The target is an ABM domain-containing protein.

Target sequence: MAVKAYLQVTMVIPEKNRAAAAKVYTDYREPFLKTIPGAETKDLLIRDEDVQVLHGFDSVEHAKAYLDSEMFTQHVFPGLKPTWTADPEVRIYSVN

Starting nanobody, numbered sequentially along its chain: DVQLVESGGGLVQPGGSLRLSCAASGFTIRDATTSWFRQAPGKEREFIGAINRISGSTYYADSEKGRFTISRDNSKNTLYLQMNSLRPEDTAVYYCAAIRLDPPRRSRLKQYWGQGTLVTVSS

Structure prediction before any mutation:
């Protein structure tokens, strides 16, 4: 259990849509951790201005591959898209 | 500018085949996960299938397995949908879509759509 990379997906989600976004996160948290290669952690971070799903991976390569996965492209992204007001900001960091 | 342009739609008899093309410009098609959707009259847009940008692996909606094949030609910057054994219920406007991290910063996930091409399957 060693996180070597973080994937941050940050979204501007109005209050009225936060429950719907949280449901997508909740529905896919355990499937993510169990099936996505390299997945180690997944957290939902909340502040007034935005919402972030913070993903811990064992490598930058696995973090990048998730963005192209069936789970993300077919289920997570489409489920979240109606909830945000701007294109999501994506950052990937390696852990030093 | 990013554009996706579908072509190859038209009128076809039941049991026939059609190949749709989606020409991409303003980006290299293998830099995005690309997909096909359709929308029948009076219905919501429906996912058909997608191709993973790196591996080229395809995956399809359960309802469309077996008759439709997605492929791409990176040298022509084009996504394809081969449709076989067409039925009247396949009548729809067919759209291609792409999800990519937009340059120059590659920090924004953006989805792009083509304008669609009409396929009519008439018995």
């Amino acid at each position: 259990m060693a996180v070597k990379a973080y994937l941050q997906v940050t979204m501007v989600i109005p209050e009225k849509n936060r429950a719907a976004a949280a449901k997508v996160y909740t529905d896919y948290r355990e499937p993510f951790l169990k099936t996505i290669p390299g997945a180690e952690t997944k957290d939902l971070l909340i502040r007034d201005e935005d919402v972030q799903v913070l993903h811990g991976f064992d490598s930058v390569e696995h973090a990048k591959a998730y963005l192209d996965s069936e789970m993300f492209t077919q289920h997570v992204f489409p489920g979240l898209k109606p909830t945000w007001t701007a294109d999501p900001e994506v950052r990937i960091y390696s852990v030093n | 500018d990013v554009q996706l342009v579908e072509s190859g739609g038209g009128l076809v008899q039941p049991g026939g085949s059609l190949r749709l093309s989606c020409a991409a410009s303003g980006f290299t098609i293998r830099d995005a996960t690309t997909s096909w959707f359709r929308q029948a009259p009076g219905k919501e847009r429906e996912f058909i299938g997608a191709i993973n940008r790196i591996s080229g692996s395809t995956y399809y909606a359960d309802s469309e397995k077996g008759r439709f094949t997605i492929s791409r030609d990176n040298s022509k910057n084009t996504l394809y949908l081969q449709m076989n054994s067409l039925r009247p219920e396949d009548t729809a406007v067919y759209y291609c879509a792409a999800i990519r991290l937009d340059p120059p910063r590659r920090s924004r996930l953006k989805q792009y759509w083509g304008q669609g091409t009409l396929v009519t399957v008439s018995s």

All structures and binding outcomes here are computed predictions, not experimental measurements.

## Trial 1: L109→W

Where L109→W is made, the binder's predicted affinity drops sharply. In the parent, the best design so far, this CDR3 leucine rests against target F72, F77 and V90 and forms a backbone hydrogen bond with P88. The variant cannot be placed reliably, which suggests that tryptophan fits this hydrophobic patch poorly.

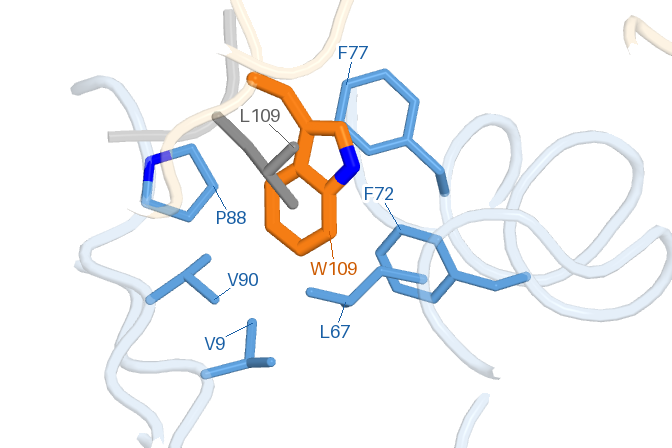
Binder L109→W, with the old side chain gray, the new one orange, and target residues including F72, F77 and V90 blue. In every panel, a dashed line is a polar contact in that particular model; some don't hold up in repeat predictions, and the text doesn't count them.

## Trial 2: S107→D

Once S107→D is introduced, the nanobody is predicted to bind more tightly. Serine and aspartate make the same backbone hydrogen bond from CDR3 to target V90, so the contacts do not explain the gain. The replacement is carried forward.

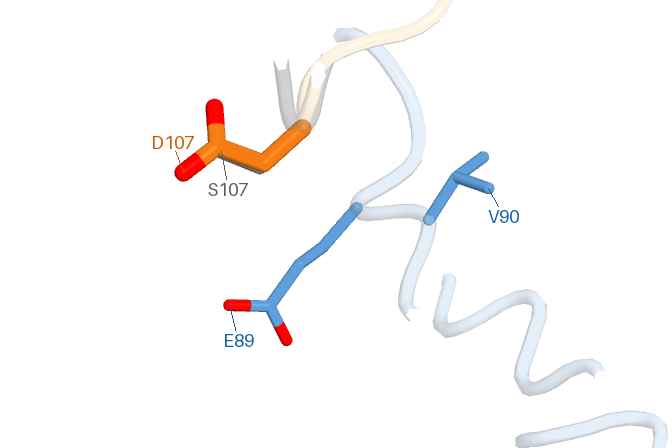
Binder S107→D beside target E89 and V90.

## Trial 3: I99→W, D107→W, R108→H

The binder is altered by I99→W, D107→W and R108→H, and its modelled grip is greatly loosened. In the parent, I99 touches target T73 and F77, while D107 and R108 bond to the target backbone at V90 and D87. No dependable complex emerges, perhaps because the new rings crowd CDR3.

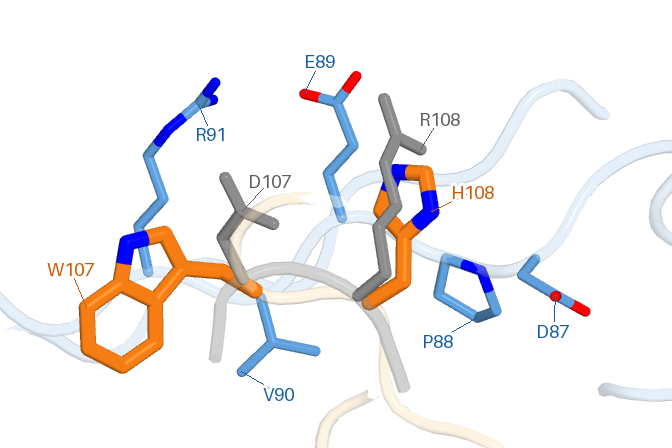
Binder D107→W and R108→H along target D87 to R91.

## Trial 4: T33→A, Y59→M, R108→K

Should the binder carry T33→A, Y59→M and R108→K, its affinity is expected to fall steeply. The parent's T33, in CDR1, and Y59, in CDR2, hydrogen-bond to target D68 and T73 respectively. Removing both hydroxyls may be costly, but the variant's placement is uncertain and no replacement is isolated.

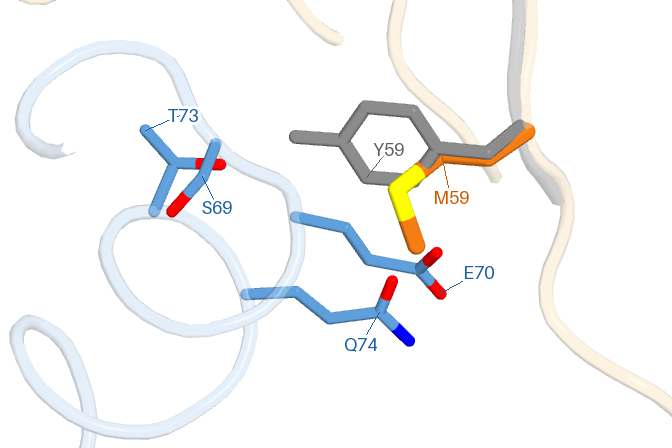
Binder Y59→M, overlaid on the parent's pose, near target E70, T73 and Q74.

## Trial 5: Y59→R

Against the target, the Y59→R variant is predicted to perform worse than the parent. Arginine still lies against target E70 and Q74 and adds a salt bridge to E70, but gives up the hydrogen bond to T73. The charge pair apparently does not compensate for the tyrosine's ring and hydroxyl.

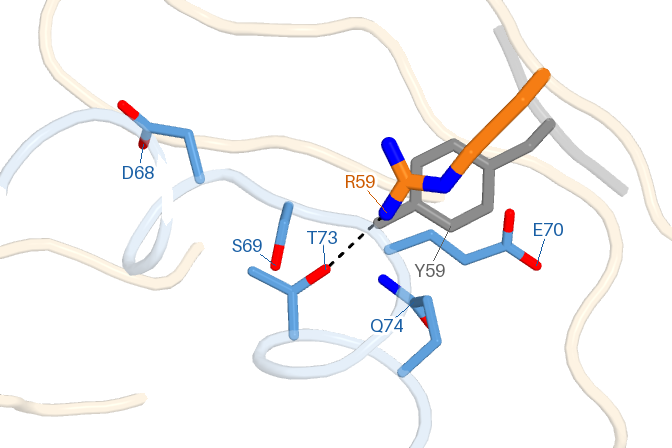
Binder Y59→R near target E70, T73 and Q74.

## Trial 6: N52→M, Y59→W, R108→K

Where N52→M, Y59→W and R108→K are made, computed affinity falls markedly. The parent's N52, in CDR2, bonds to the backbone of target D68, which a methionine side chain cannot do, and tryptophan lacks the hydroxyl of Y59. Without a trustworthy model of the complex, these remain possible causes only.

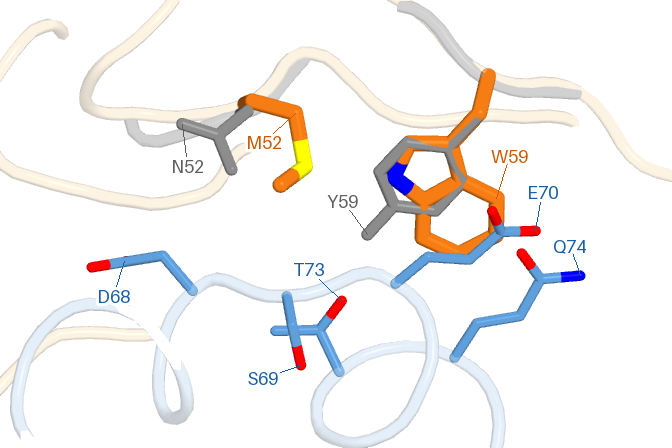
Binder Y59→W and N52→M, overlaid on the parent's pose, near target D68, E70 and T73.

## Trial 7: R53→K, I99→R, R108→I

Once R53→K, I99→R and R108→I are introduced, the nanobody becomes a far tighter binder in the prediction, and all three are carried forward. Binder R99 keeps isoleucine's contacts with target T73 and F77, reaches F72, and hydrogen-bonds to T73 and the L67 backbone. Arginine plausibly suits this helical surface because its long stem can lie against aromatic rings while its tip donates hydrogen bonds.

Binder K53 exchanges a salt bridge with target D68 for a backbone hydrogen bond, and neighbouring I54 gains one too. Binder I108 lies against target D87 and E89 without arginine's bond to the D87 backbone. Elsewhere, binder F47 meets target T73, while binder N52 and Q111 lose their hydrogen bonds. This trial alone cannot apportion the gain.

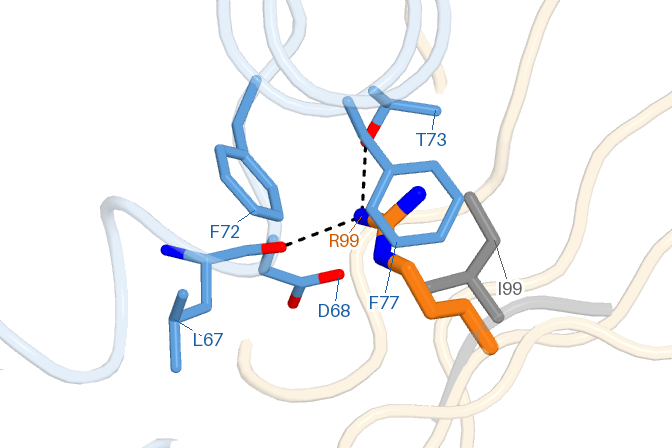
Binder I99→R among target L67, F72, T73 and F77.

## Trial 8: T33→V, K53→R, I108→R

The binder is altered by T33→V, K53→R and I108→R. Its predicted grip is thereby loosened. The restored arginines recover the salt bridge to target D68 and the bond to the D87 backbone. Valine, however, cannot keep threonine's hydrogen bond to D68, and binder F47 leaves target T73. These losses may outweigh the recoveries.

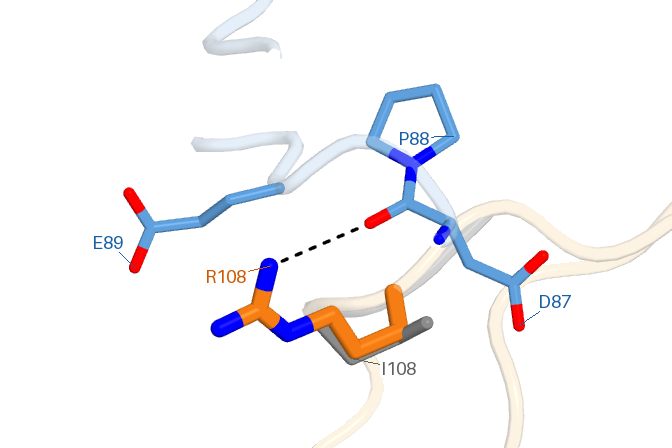
Binder I108→R beside target D87, P88 and E89.

## Trial 9: N52→K, I108→R, Q111→E

Should the binder carry N52→K, I108→R and Q111→E, its affinity is expected to fall. Binder K52 still touches target D68, R108 bonds to the target's D87 backbone, and E111 forms a salt bridge with target K81. The cost may lie at binder Y59, which loses its bonds to the target backbone at D68 and S69.

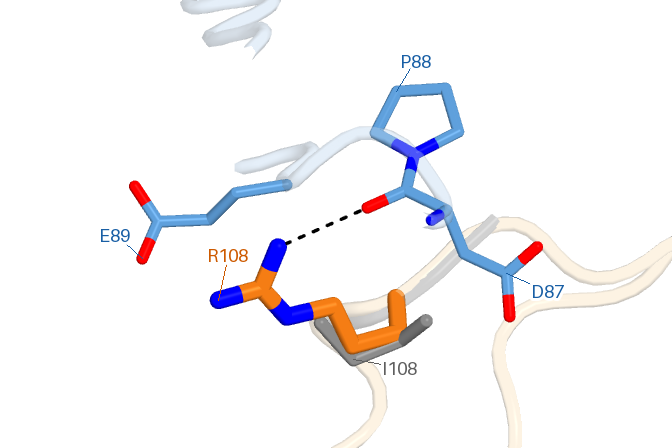
Binder I108→R with target D87 to E89.

## Trial 10: N52→S, Y59→T, L109→Q

Against the target, the variant with N52→S, Y59→T and L109→Q is predicted to perform far worse than the parent. No reliable arrangement is found. Shorter CDR2 side chains may fail to reach target D68 to T73, while glutamine would bring a polar amide to the patch of F72, F77 and V90.

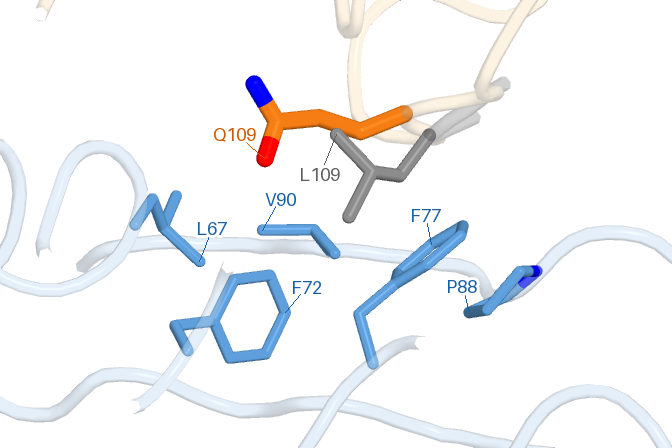
Binder L109→Q, overlaid on the parent's pose, near target F72, F77 and V90.

## Trial 11: Y59→L, L101→N, I108→H

Where Y59→L, L101→N and I108→H are made, modelled affinity declines steeply. Leucine cannot supply tyrosine's hydrogen bonds to target D68, S69 and T73, and asparagine is a less natural partner than binder L101 for target V90. Either could matter, but the variant's binding mode is unresolved.

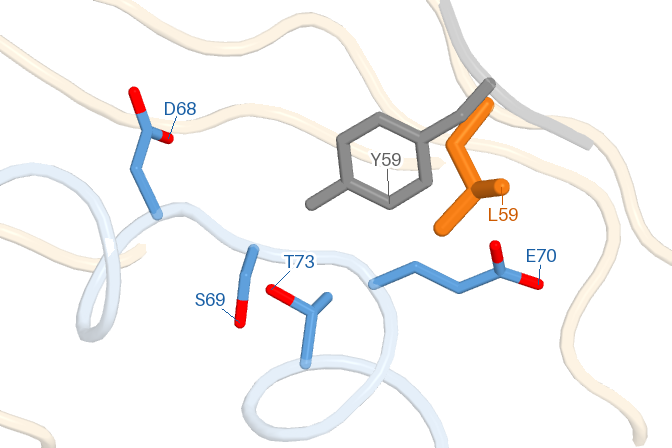
Binder Y59→L, overlaid on the parent's pose, near target D68, S69 and T73.

## Trial 12: Q111→E

Once Q111→E is introduced alone, the nanobody is predicted to bind far more weakly. This CDR3 glutamate stays against target F77 and gains a salt bridge to K81, yet binder F47 and Y59 both lose their packing against target T73. A locally attractive charge pair may thus unsettle the wider interface.

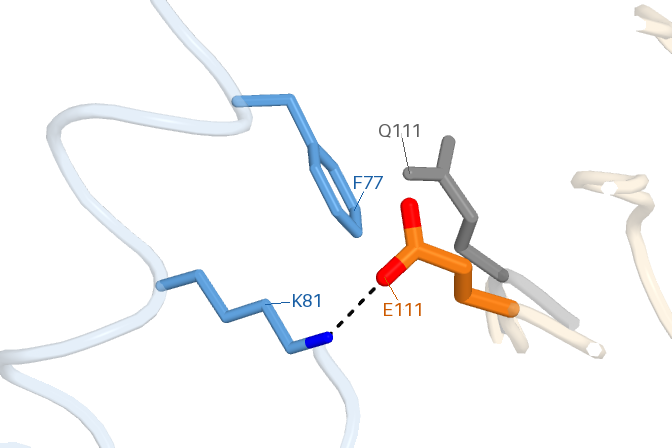
Binder Q111→E beside target F77 and K81.

## Trial 13: N52→K, R99→I, Q111→E

The binder is altered by N52→K, R99→I and Q111→E, which loosens its computed grip. Of arginine's contacts, binder I99 retains only target F77, and binder Y59 again loses its bonds to the target backbone. Lysine stays against target D68 and glutamate pairs with K81, apparently without making up the difference.

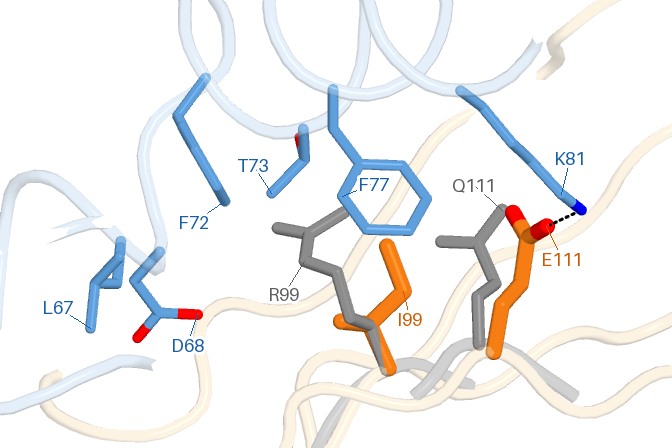
Binder R99→I and Q111→E near target T73, F77 and K81.

## Trial 14: L109→I

Should the binder carry L109→I, its affinity is expected to fall sharply. Isoleucine matches leucine in size and hydrophobicity but branches closer to the backbone, and the variant yields no credible complex. Target F72, F77 and V90 therefore seem to select for shape as well as hydrophobicity.

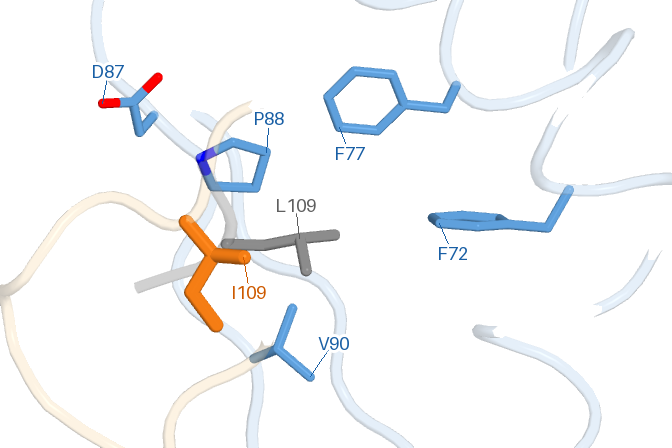
Binder L109→I, overlaid on the parent's pose, near target F72, F77 and V90.

## Trial 15: N52→K

Against the target, the N52→K variant is modelled as performing much worse than the parent. Lysine touches target D68, as asparagine does, but forms no salt bridge despite its opposite charge. Binder I54 loses its backbone bond to that aspartate, suggesting that the longer side chain disturbs the seating of CDR2.

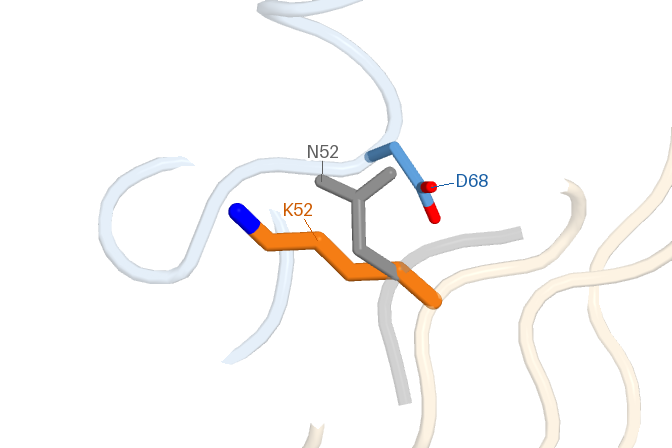
Binder N52→K beside target D68.

## Trial 16: N52→R, Y59→R, D107→H

Where N52→R, Y59→R and D107→H are made, predicted affinity drops heavily. In the current parent, D107 forms a salt bridge with target R91, though it also lies near the like-charged E89. Histidine would forfeit that bridge, and the arginines may disrupt CDR2, but the variant's contacts are too uncertain to tell.

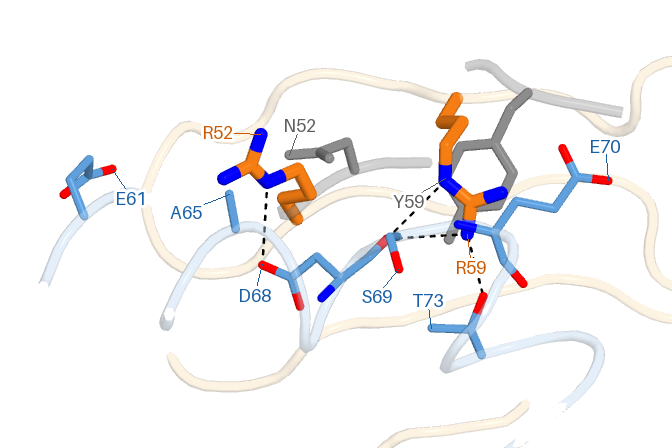
Binder Y59→R and N52→R near target D68, E70 and T73.

## Trial 17: R99→I

Once R99→I is introduced alone, the nanobody is computed to be a much weaker binder. Isoleucine touches target T73 and F77 but loses F72 and the hydrogen bonds to L67 and T73, while binder Y59 loses target S69. This reversal supports a major role for R99 in the gain of trial 7. Effects are not additive, however: each replacement of trial 13 costs more alone than all three do together.

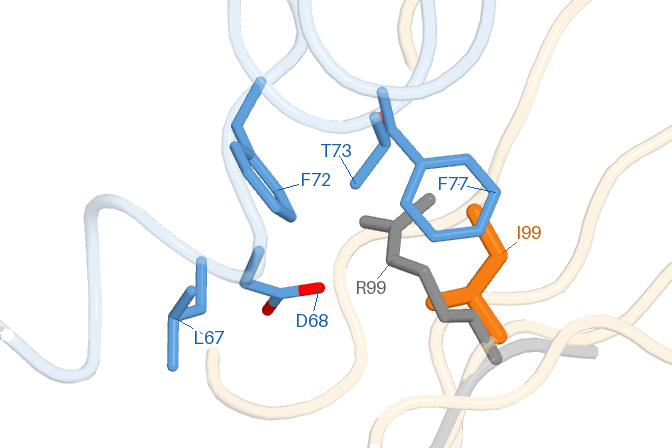
Binder R99→I among target L67, F72, T73 and F77.

## Trial 18: T33→V, R99→I, Q111→E

The binder is altered by T33→V, R99→I and Q111→E. Its predicted grip is thereby greatly loosened. Valine touches target D68 and T73 without hydrogen bonding, and isoleucine keeps only F77. Glutamate's salt bridge to target K81 again seems insufficient to offset such losses.

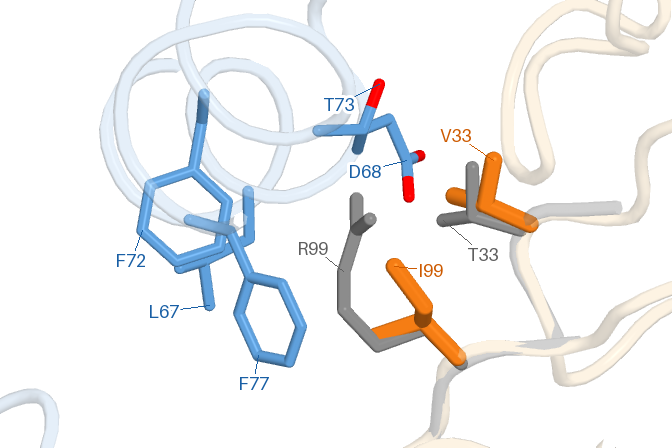
Binder R99→I and T33→V near target D68, T73 and F77.

## Trial 19: L109→T

Should the binder carry L109→T, its affinity is expected to fall far below the parent's. The complex cannot be modelled with confidence. Threonine is smaller, polar and branched near the backbone, so it probably cannot reproduce leucine's fit against target F72, F77 and V90.

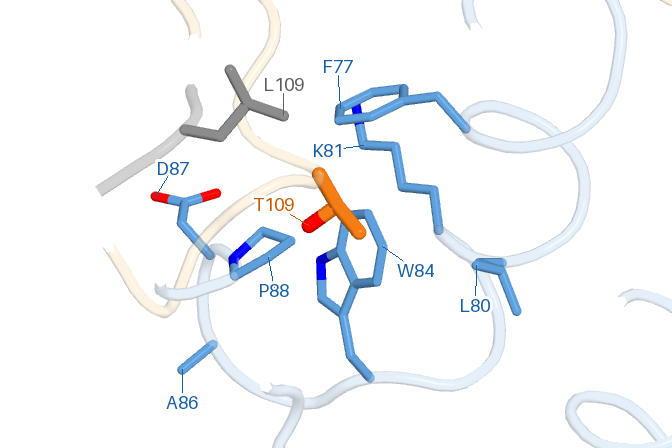
Binder L109→T, overlaid on the parent's pose, near target F77, W84 and P88.

## What the target favors

The best design comes from trial 7. It carries R53→K, I99→R, S107→D and R108→I and, with a confidently modelled interface, is predicted to bind far better than the starting nanobody.

Final sequence: DVQLVESGGGLVQPGGSLRLSCAASGFTIRDATTSWFRQAPGKEREFIGAINKISGSTYYADSEKGRFTISRDNSKNTLYLQMNSLRPEDTAVYYCAARRLDPPRRDILKQYWGQGTLVTVSS

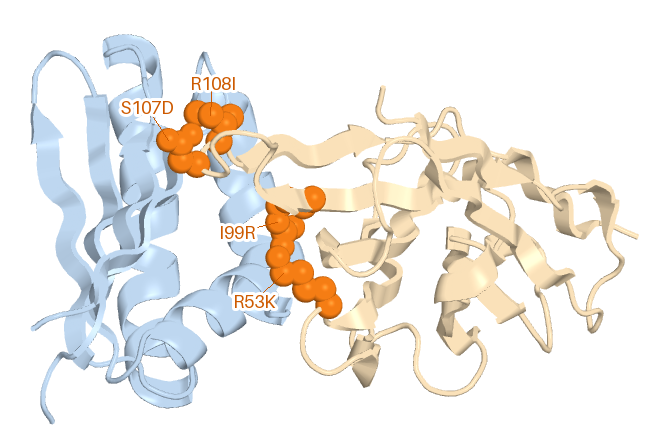
The final complex, with the target pale blue, the binder pale orange, and side chains that differ from the start as orange spheres.

In CDR3, the predictions favor leucine at binder position 109, fitted against target F72, F77 and V90, and arginine at 99, which combines packing with hydrogen bonds to target L67 and T73. Aspartate is preferred to serine at 107 and pairs with target R91 in the final model. Binder K53 and I108 are compatible, although neither is tested alone.

Around target D68 to T73, the predictions favor neutral, polar binder residues: tyrosine at 59, asparagine at 52 and, less certainly, threonine at 33. They disfavor larger, polar or differently branched side chains at 109. They also disfavor lysine at 52, arginine at 59 and glutamate in place of glutamine at 111, each of which faces an opposite charge on the target but costs existing hydrogen bonds or packing.